Engineer: The target is a response regulator receiver from Bacteria candidate phyla, with this sequence: MKAQLSISPCQRITWDKNMKKVLIIDDDLSILEAMKLAVEMHGYQVVTLSNAEDAEARVIQVKPDIVLLDVLLSGIDGRDIAYKIKKDPNTKTIPVIMLSASPQTDRSSRDFGADDFLAKPFELHELFKLIDKYLKV

The starting design is a 92-residue minibinder: SPSPALVRFHRAARHAQRWAEAAGDDELAHALYSRLPESFEETVREDRAAGATTPEEQAHEDEYLARLRAYVDSGDPRDLERATRFADRVLQ

Predicted complex (target, then binder):
């Protein structure tokens, strides 16, 4: 996505080409906004996606360092998206963390190729710990 | 019907508040909220350009933004309460 943002001098965002990029996929715009704020505050670049039908193409376009993917997306099972990411040679190395309200989806998410999972509701330190696990060397 | 941006951002603020309360950390709440006004204003601008809101909804958006900015500027929990109570009333 090409952003055309007017950024005031007092709020200038400094781009660091070494900054890791997190893609968050969830059709709930409120949690997307909240997670974006929290993850950016923690020190990562964030791209959000609310339309799950575009997910595979957007992952290729964005080239994120990690994907946070909600299991329950309107009309789409997020686990099917995880499966497709892990089968595609262009994206299969990208870590995928599933966000789930049910412990039983944690097990099935690994069957679809997800690298990890985070149960809702979660604390911010749990979210950051998982992201850092995959992105901090 | 309420402003879509107001619904979205009030609920986002509620998530941030729950995280800060769970951590017992008012400074975390303020830090999370400090980014909301810019994103809210941008969304409101886009919605208005698209003709998606009424004058009444726009007045609610303006009042909410003013209250969010007051909290960001002051760090005073009472200003946060004023913003959340306003949004709760509008969305009820």
């Amino acid at each position: 996505m090409k952003a055309q943002l007017s950024i005031s001098p007092c709020q200038r965002i400094t781009w660091d080409k070494n900054m890791k990029k997190v893609l968050i996929i969830d059709d709930d715009l409120s949690i997307l906004e909240a997670m974006k704020l929290a993850v950016e505050m923690h020190g990562y670049q964030v791209v959000t996606l609310s339309n799950a039908e575009d997910a595979e193409a957007r992952v290729i376009q964005v080239k994120p360092d990690i994907v946070l993917l909600d299991v329950l997306l309107s009309g789409i099972d997020g686990r099917d998206i995880a499966y497709k990411i892990k089968k595609d040679p262009n994206t299969k190395t990208i870590p995928v963390i599933m966000l789930s309200a049910s412990p039983q989806t944690d097990r099935s998410s690994r069957d679809f190729g997800a690298d990890d999972f985070l149960a809702k509701p979660f604390e911010l330190h749990e979210l950051f710990k998982l992201i850092d696990k995959y992105l901090k060397v | 019907s309420p402003s879509p941006a107001l619904v979205r951002f009030h609920r986002a603020a509620r998530h941030a508040q729950r995280w800060a309360e769970a951590a017992g950390d008012d400074e975390l709440a303020h830090a999370l909220y400090s980014r909301l006004p810019e994103s809210f204003e941008e969304t409101v601008r886009e919605d208005r350009a698209a003709g998606a809101t009424t004058p009444e909804e726009q007045a609610h958006e303006d009042e909410y933004l003013a209250r969010l900015r007051a909290y960001v500027d002051s760090g005073d929990p009472r200003d946060l309460e004023r913003a959340t109570r306003f949004a709760d009333r509008v969305l009820q």

Where do they meet?

Analyst: On the target's helical stretch from L29 to M41, along with loop residues P121 to E123 and nearby L124. The binder's first helix supplies R8, F9, A12, H15 and W19, and its second supplies L28, L32, R35, L36 and S39. All structures and binding outcomes here are predictions from modelled interfaces, not measurements.

Engineer: With the start as the incumbent, what do the binder mutations L28F and S39D do?

Analyst: Predicted affinity is lower. S39 hydrogen-bonds to target E33, whereas aspartate puts like charges together, despite gaining a salt bridge to target K36. F28 shifts from target M41 to L124. Repulsion is a plausible cost, though neither mutation is isolated.

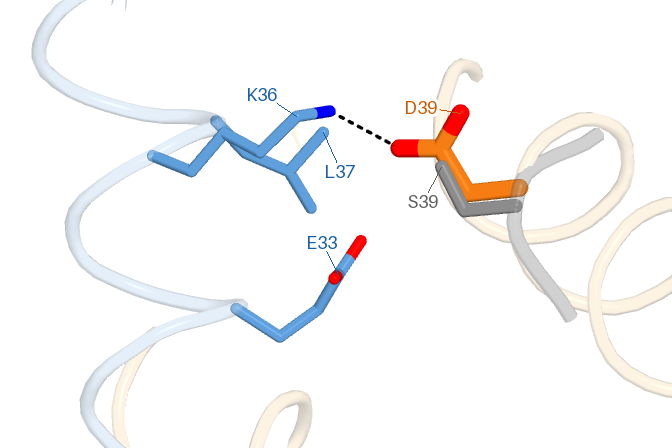
S39D beside target E33, K36 and L37, with the old side chain gray, the new one orange and target residues blue. Here and below, any dashes link polar atoms that lie close in one sampled model; only those that persist from model to model count as bonds in the text.

Engineer: What about R8M, L28A and L36Q?

Analyst: This is expected to be a much weaker binder, with no reliable placement on the target. The mutations remove R8's salt bridge to target E33 and the leucines that cover target M41 and L37, so several losses may add up.

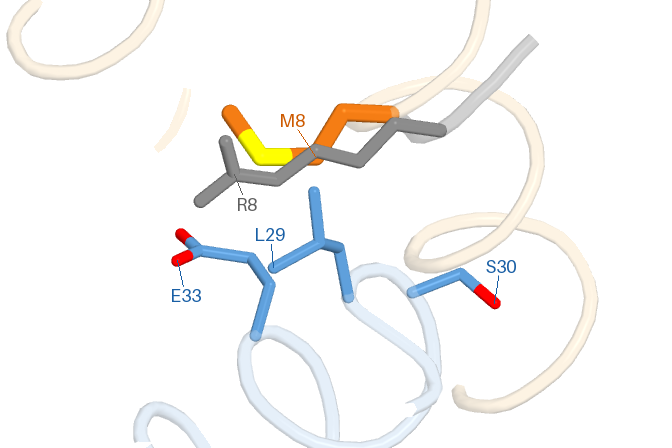
R8M with target L29, S30 and E33.

Engineer: And R8M with R11N and A12V?

Analyst: Predicted affinity falls sharply, and the binding mode is uncertain. R11 only grazes target S30, but A12 sits against S30 and E33, where branched valine might crowd the fit. R8's salt bridge also goes, so the cause stays open.

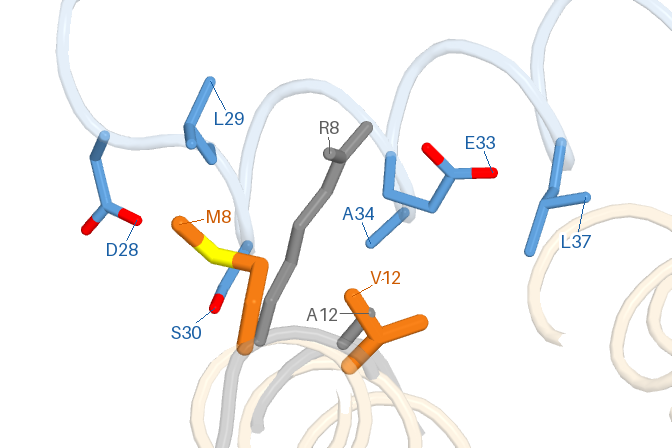
A12V and R8M laid onto the earlier pose, near target L29, S30, E33 and A34.

Engineer: How does W19L with E42L fare?

Analyst: Its predicted affinity is far lower, with no dependable pose. W19 spans target I31, A34, M35, F122 and L124 and hydrogen-bonds to the F122 backbone. Leucine offers neither that breadth nor a side-chain donor. Binder E42 has no lasting contact, making the tryptophan the likelier loss.

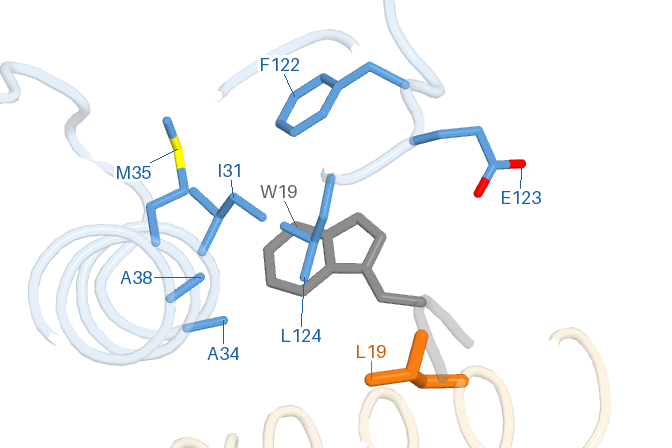
W19L laid onto the earlier pose, among target I31, A34, M35, F122 and L124.

Engineer: Suppose the design takes F9K, L28Y and L36I.

Analyst: A much weaker binder is expected, and its position is unresolved. The original residues lie against target E33, M41 and L37, respectively. Lysine could in principle pair with E33, but any benefit fails to offset the combined changes.

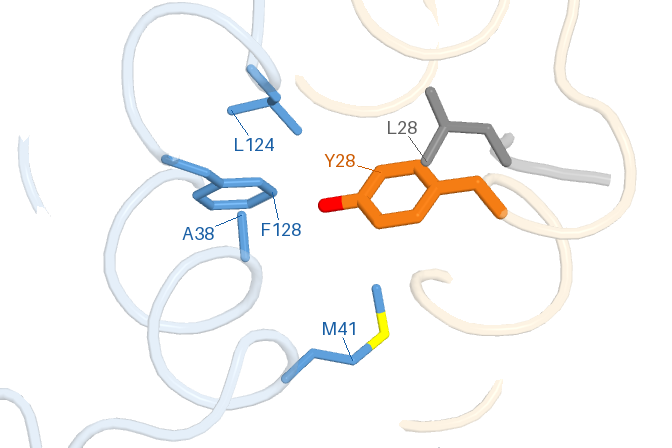
L28Y near target A38, M41, L124 and F128.

Engineer: What happens with V7F, L28A and E42Q?

Analyst: Predicted affinity drops. Binder position 7 still only brushes target S30, and 42 stays out of contact. Alanine at 28 no longer reaches target M41, suggesting that lost hydrophobic coverage is the cost.

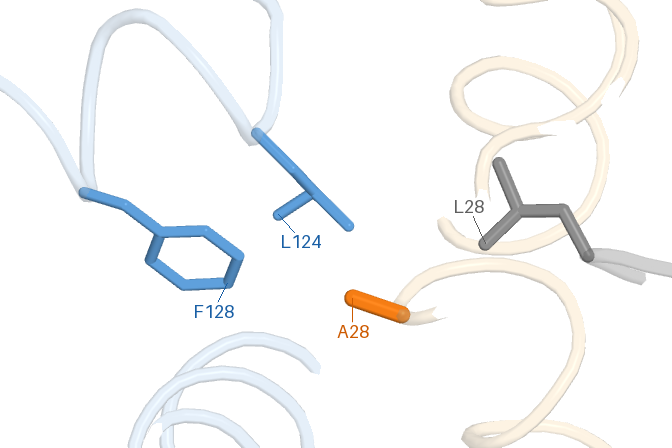
L28A near target L124 and F128, with the old binder laid onto the new pose.

Engineer: And R11H with A22Y?

Analyst: Predicted affinity is about the same. Tyrosine rests against target E123, which alanine hardly reaches, while histidine stays as marginal to target S30 as arginine. The added contact brings no evident net gain.

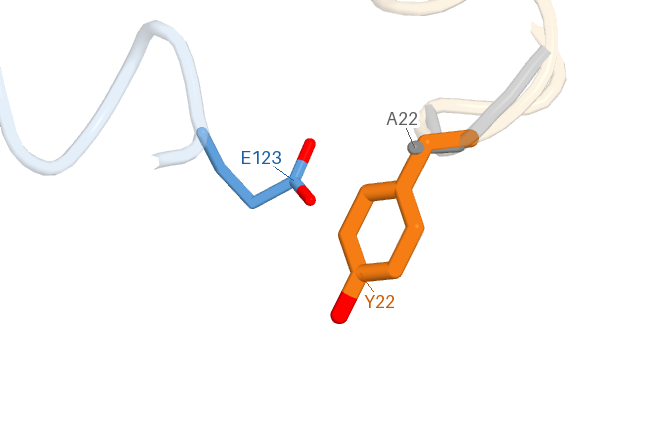
A22Y beside target E123.

Engineer: What do F9L and E42D give?

Analyst: The design is expected to bind more weakly. Leucine loses phenylalanine's contact with target E33, and R8's salt bridge there disappears, although binder S39 and F40 now lean on E33. Position 42 remains unengaged, so the ring at 9 probably helps organize this patch.

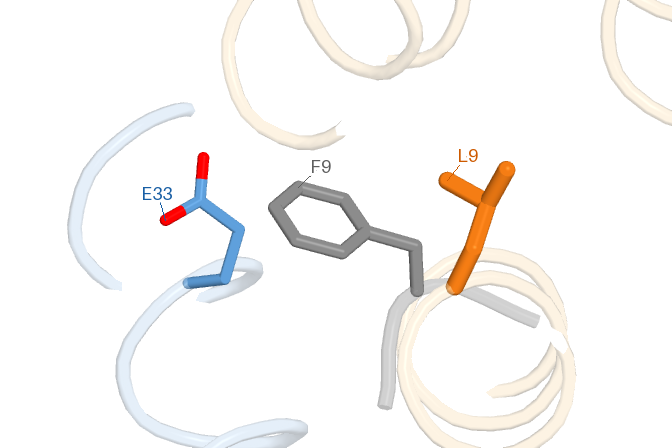
F9L beside target E33.

Engineer: How about R11K and S39R?

Analyst: Predicted affinity is higher, and this becomes the incumbent. R39 replaces serine's hydrogen bond to target E33 with a salt bridge, K11 settles against target S30, and binder L28 gains target L124. Favoring positive charge at 39 fits the earlier aspartate result, though K11 may share the credit.

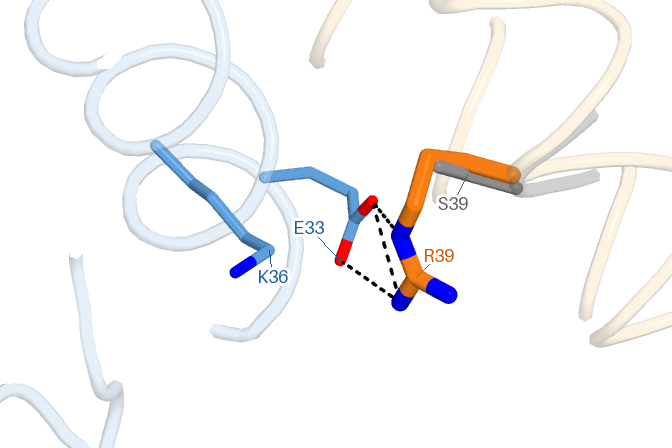
S39R with target E33 and K36.

Engineer: On that incumbent, what do L28M, A31K and L32I do?

Analyst: They give a weaker predicted binder. M28 keeps target L124 but loses M41, I32 loses target A38, and K31 scarcely meets M41. The leucines' shape seems to suit this surface better than these similarly hydrophobic replacements.

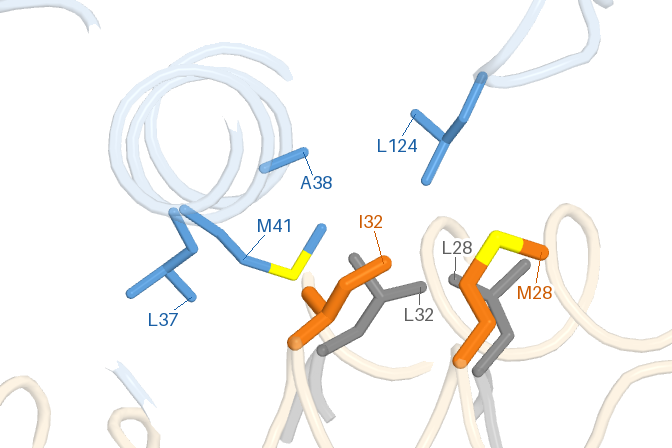
L32I and L28M near target L37, A38, M41 and L124, with the old binder laid onto the new pose.

Engineer: And P2R, R8T and P37A?

Analyst: This is expected to be a stronger binder, and all three mutations carry forward. T8 keeps target L29 but gives up arginine's bonds to S30 and E33. Binder R39 now lies closer along E33, while L28 loses target M41. Binder positions 2 and 37 make no stable contact, so contacts alone don't explain the gain. R8's salt bridge appears dispensable with R39 present.

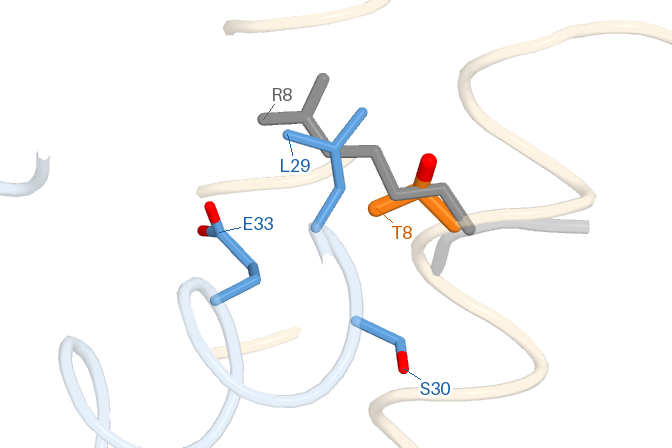
R8T with target L29, S30 and E33.

Engineer: What follows from T8L, F9Y and T54R?

Analyst: Predicted affinity is lower. L8 adds contact with target S30, Y9 hydrogen-bonds to target E33, and R54 stays clear. Other contacts form too, but binder W19 loses its backbone hydrogen bond, H15 leaves target A34, and R39 fits E33 less closely. The new contacts may come at the expense of more valuable ones.

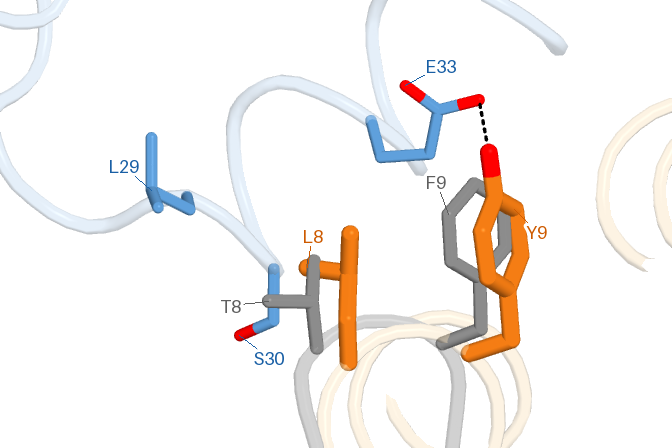
T8L and F9Y beside target L29, S30 and E33.

Engineer: What about L32A and R35D?

Analyst: Expect a far weaker binder, with no trustworthy pose. L32 covers target A38 and M41, while R35 lies along target L37 and pairs with E40. Alanine strips away bulk and aspartate reverses the charge, so both could hurt.

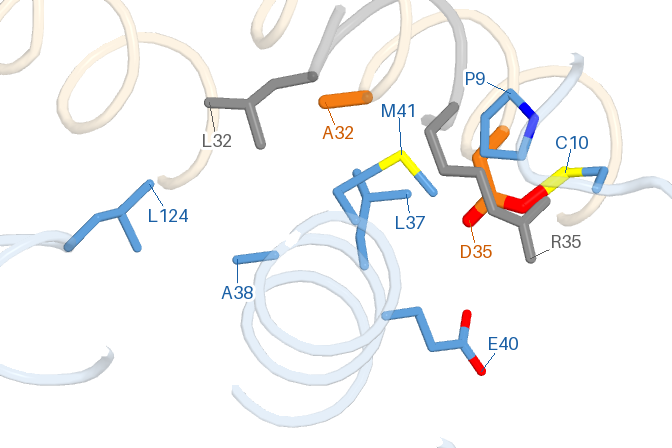
R35D and L32A near target L37, A38, E40 and M41.

Engineer: And R35K with L36F?

Analyst: Predicted affinity is much lower. Both residues still touch target L37, but the salt bridge to target E40 is gone, and binder A12, L28 and R39 lose packing. Lysine may lack arginine's reach, or the larger ring may displace the helices.

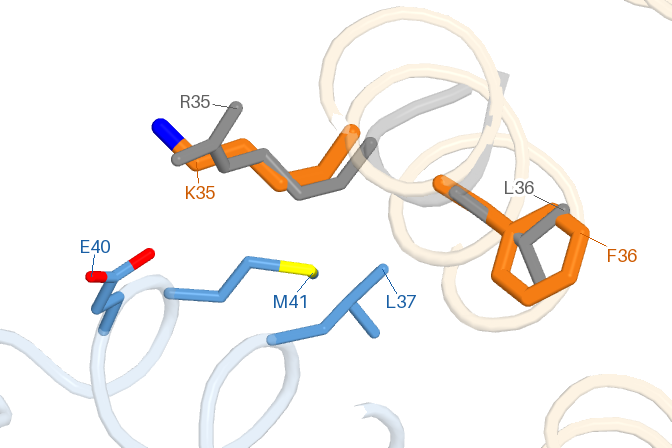
R35K and L36F with target L37, E40 and M41.

Engineer: How do A16L, H60G and D88E compare?

Analyst: Predicted affinity is essentially unchanged. L16 reaches target A34, but binder L28 loses target L124, perhaps an even trade. Binder positions 60 and 88 stay off the interface.

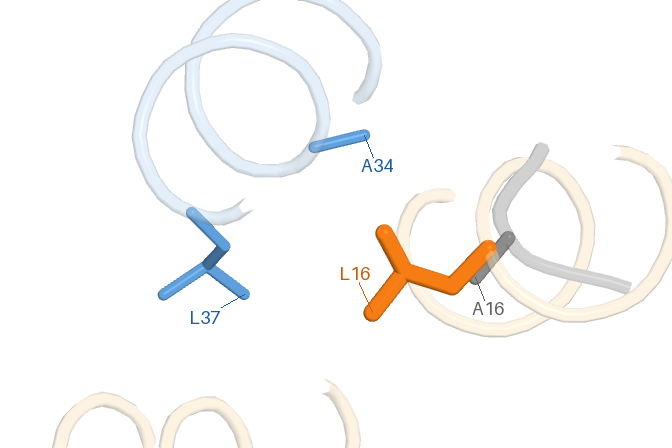
A16L near target A34 and L37.

Engineer: What do R18Y, W19Y and A31L bring?

Analyst: A far weaker binder is predicted. Binder R18 and W19 both hydrogen-bond to the target F122 backbone, and neither tyrosine does. Y18 meets target P121, while Y19 keeps only F122 and L124. L31 retains target M41. As with W19L, a smaller side chain seems unable to replace the indole.

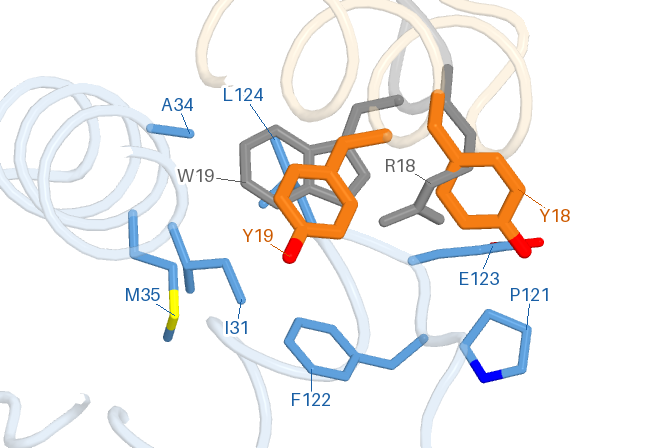
W19Y and R18Y among target I31, A34, M35 and P121 to L124.

Engineer: And K11R, R35I and R39T?

Analyst: Predicted affinity is far lower, and no pose is convincing. K11's contact with target S30 is at stake, but the likelier cost is removing the arginines that pair with target E40 and E33.

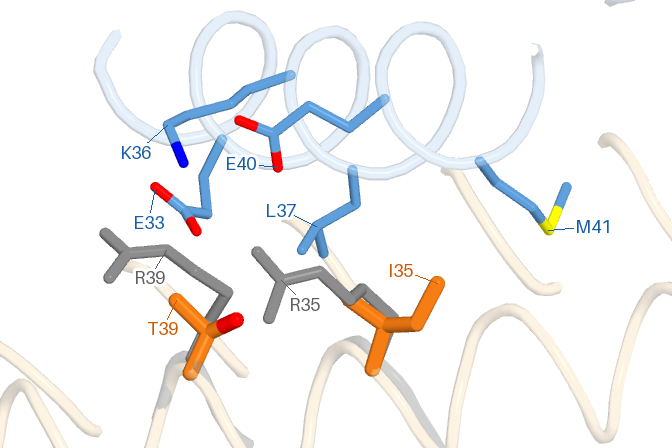
R35I and R39T near target E33, K36, L37, E40 and M41.

Engineer: What about D26E and H60G?

Analyst: The design is expected to bind about as well as the incumbent. Neither position engages the target. Binder L28 slips off target L124 without evident penalty.

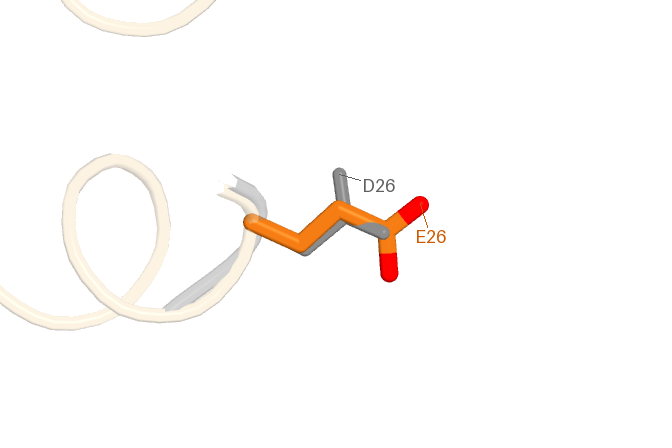
D26E, with the old binder laid onto the new pose and no target residue close enough to draw.

Engineer: And A12V, R18Q and L36I?

Analyst: Predicted affinity declines. V12 keeps target S30, E33 and A34, but I36 only skims target L37. Q18 loses the hydrogen bond to the target F122 backbone, as does binder W19. Those losses plausibly outweigh new bonds from binder H15 and D25 to target S30 and H125.

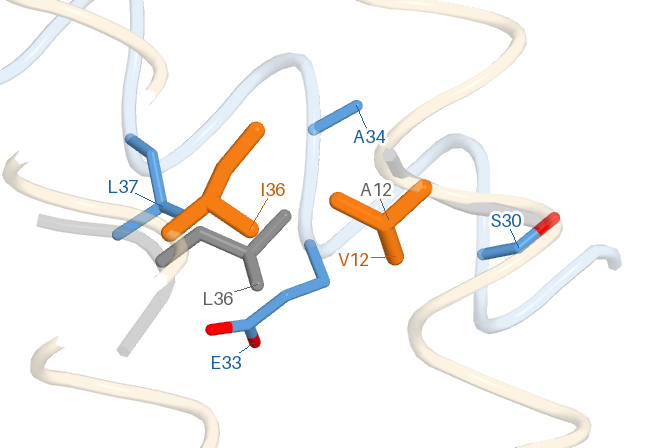
A12V and L36I with target S30, E33, A34 and L37.

Engineer: Which design is best overall?

Analyst: The one carrying P2R, R8T, R11K, P37A and S39R, with a confidently modelled interface and much higher predicted affinity than the start: SRSPALVTFHKAARHAQRWAEAAGDDELAHALYSRLAERFEETVREDRAAGATTPEEQAHEDEYLARLRAYVDSGDPRDLERATRFADRVLQ

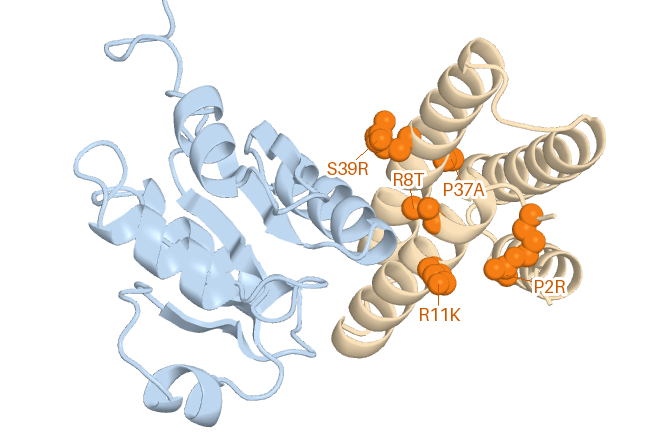
The final complex, with the target pale blue, the binder pale orange and side chains that differ from the start as orange spheres.

Engineer: What does this target want from a binder?

Analyst: The predictions favor tryptophan at binder 19, covering the hydrophobic patch around target I31, M35, F122 and L124 and joining R18 in bonding to the F122 backbone. They favor arginines at 35 and 39, facing target E40 and E33, and leucines at 28, 32 and 36, against target L124, A38, M41 and L37. Along the first helix, T8, F9, K11, A12 and H15 fit the target's L29 to A34 stretch.

Most mutations come in groups, so individual preferences are inferences. Still, the predictions argue against acidic residues at 35 or 39, shrinking W19, reshaping the leucines, and adding peripheral contacts at the cost of the central hydrogen bonds and salt bridges.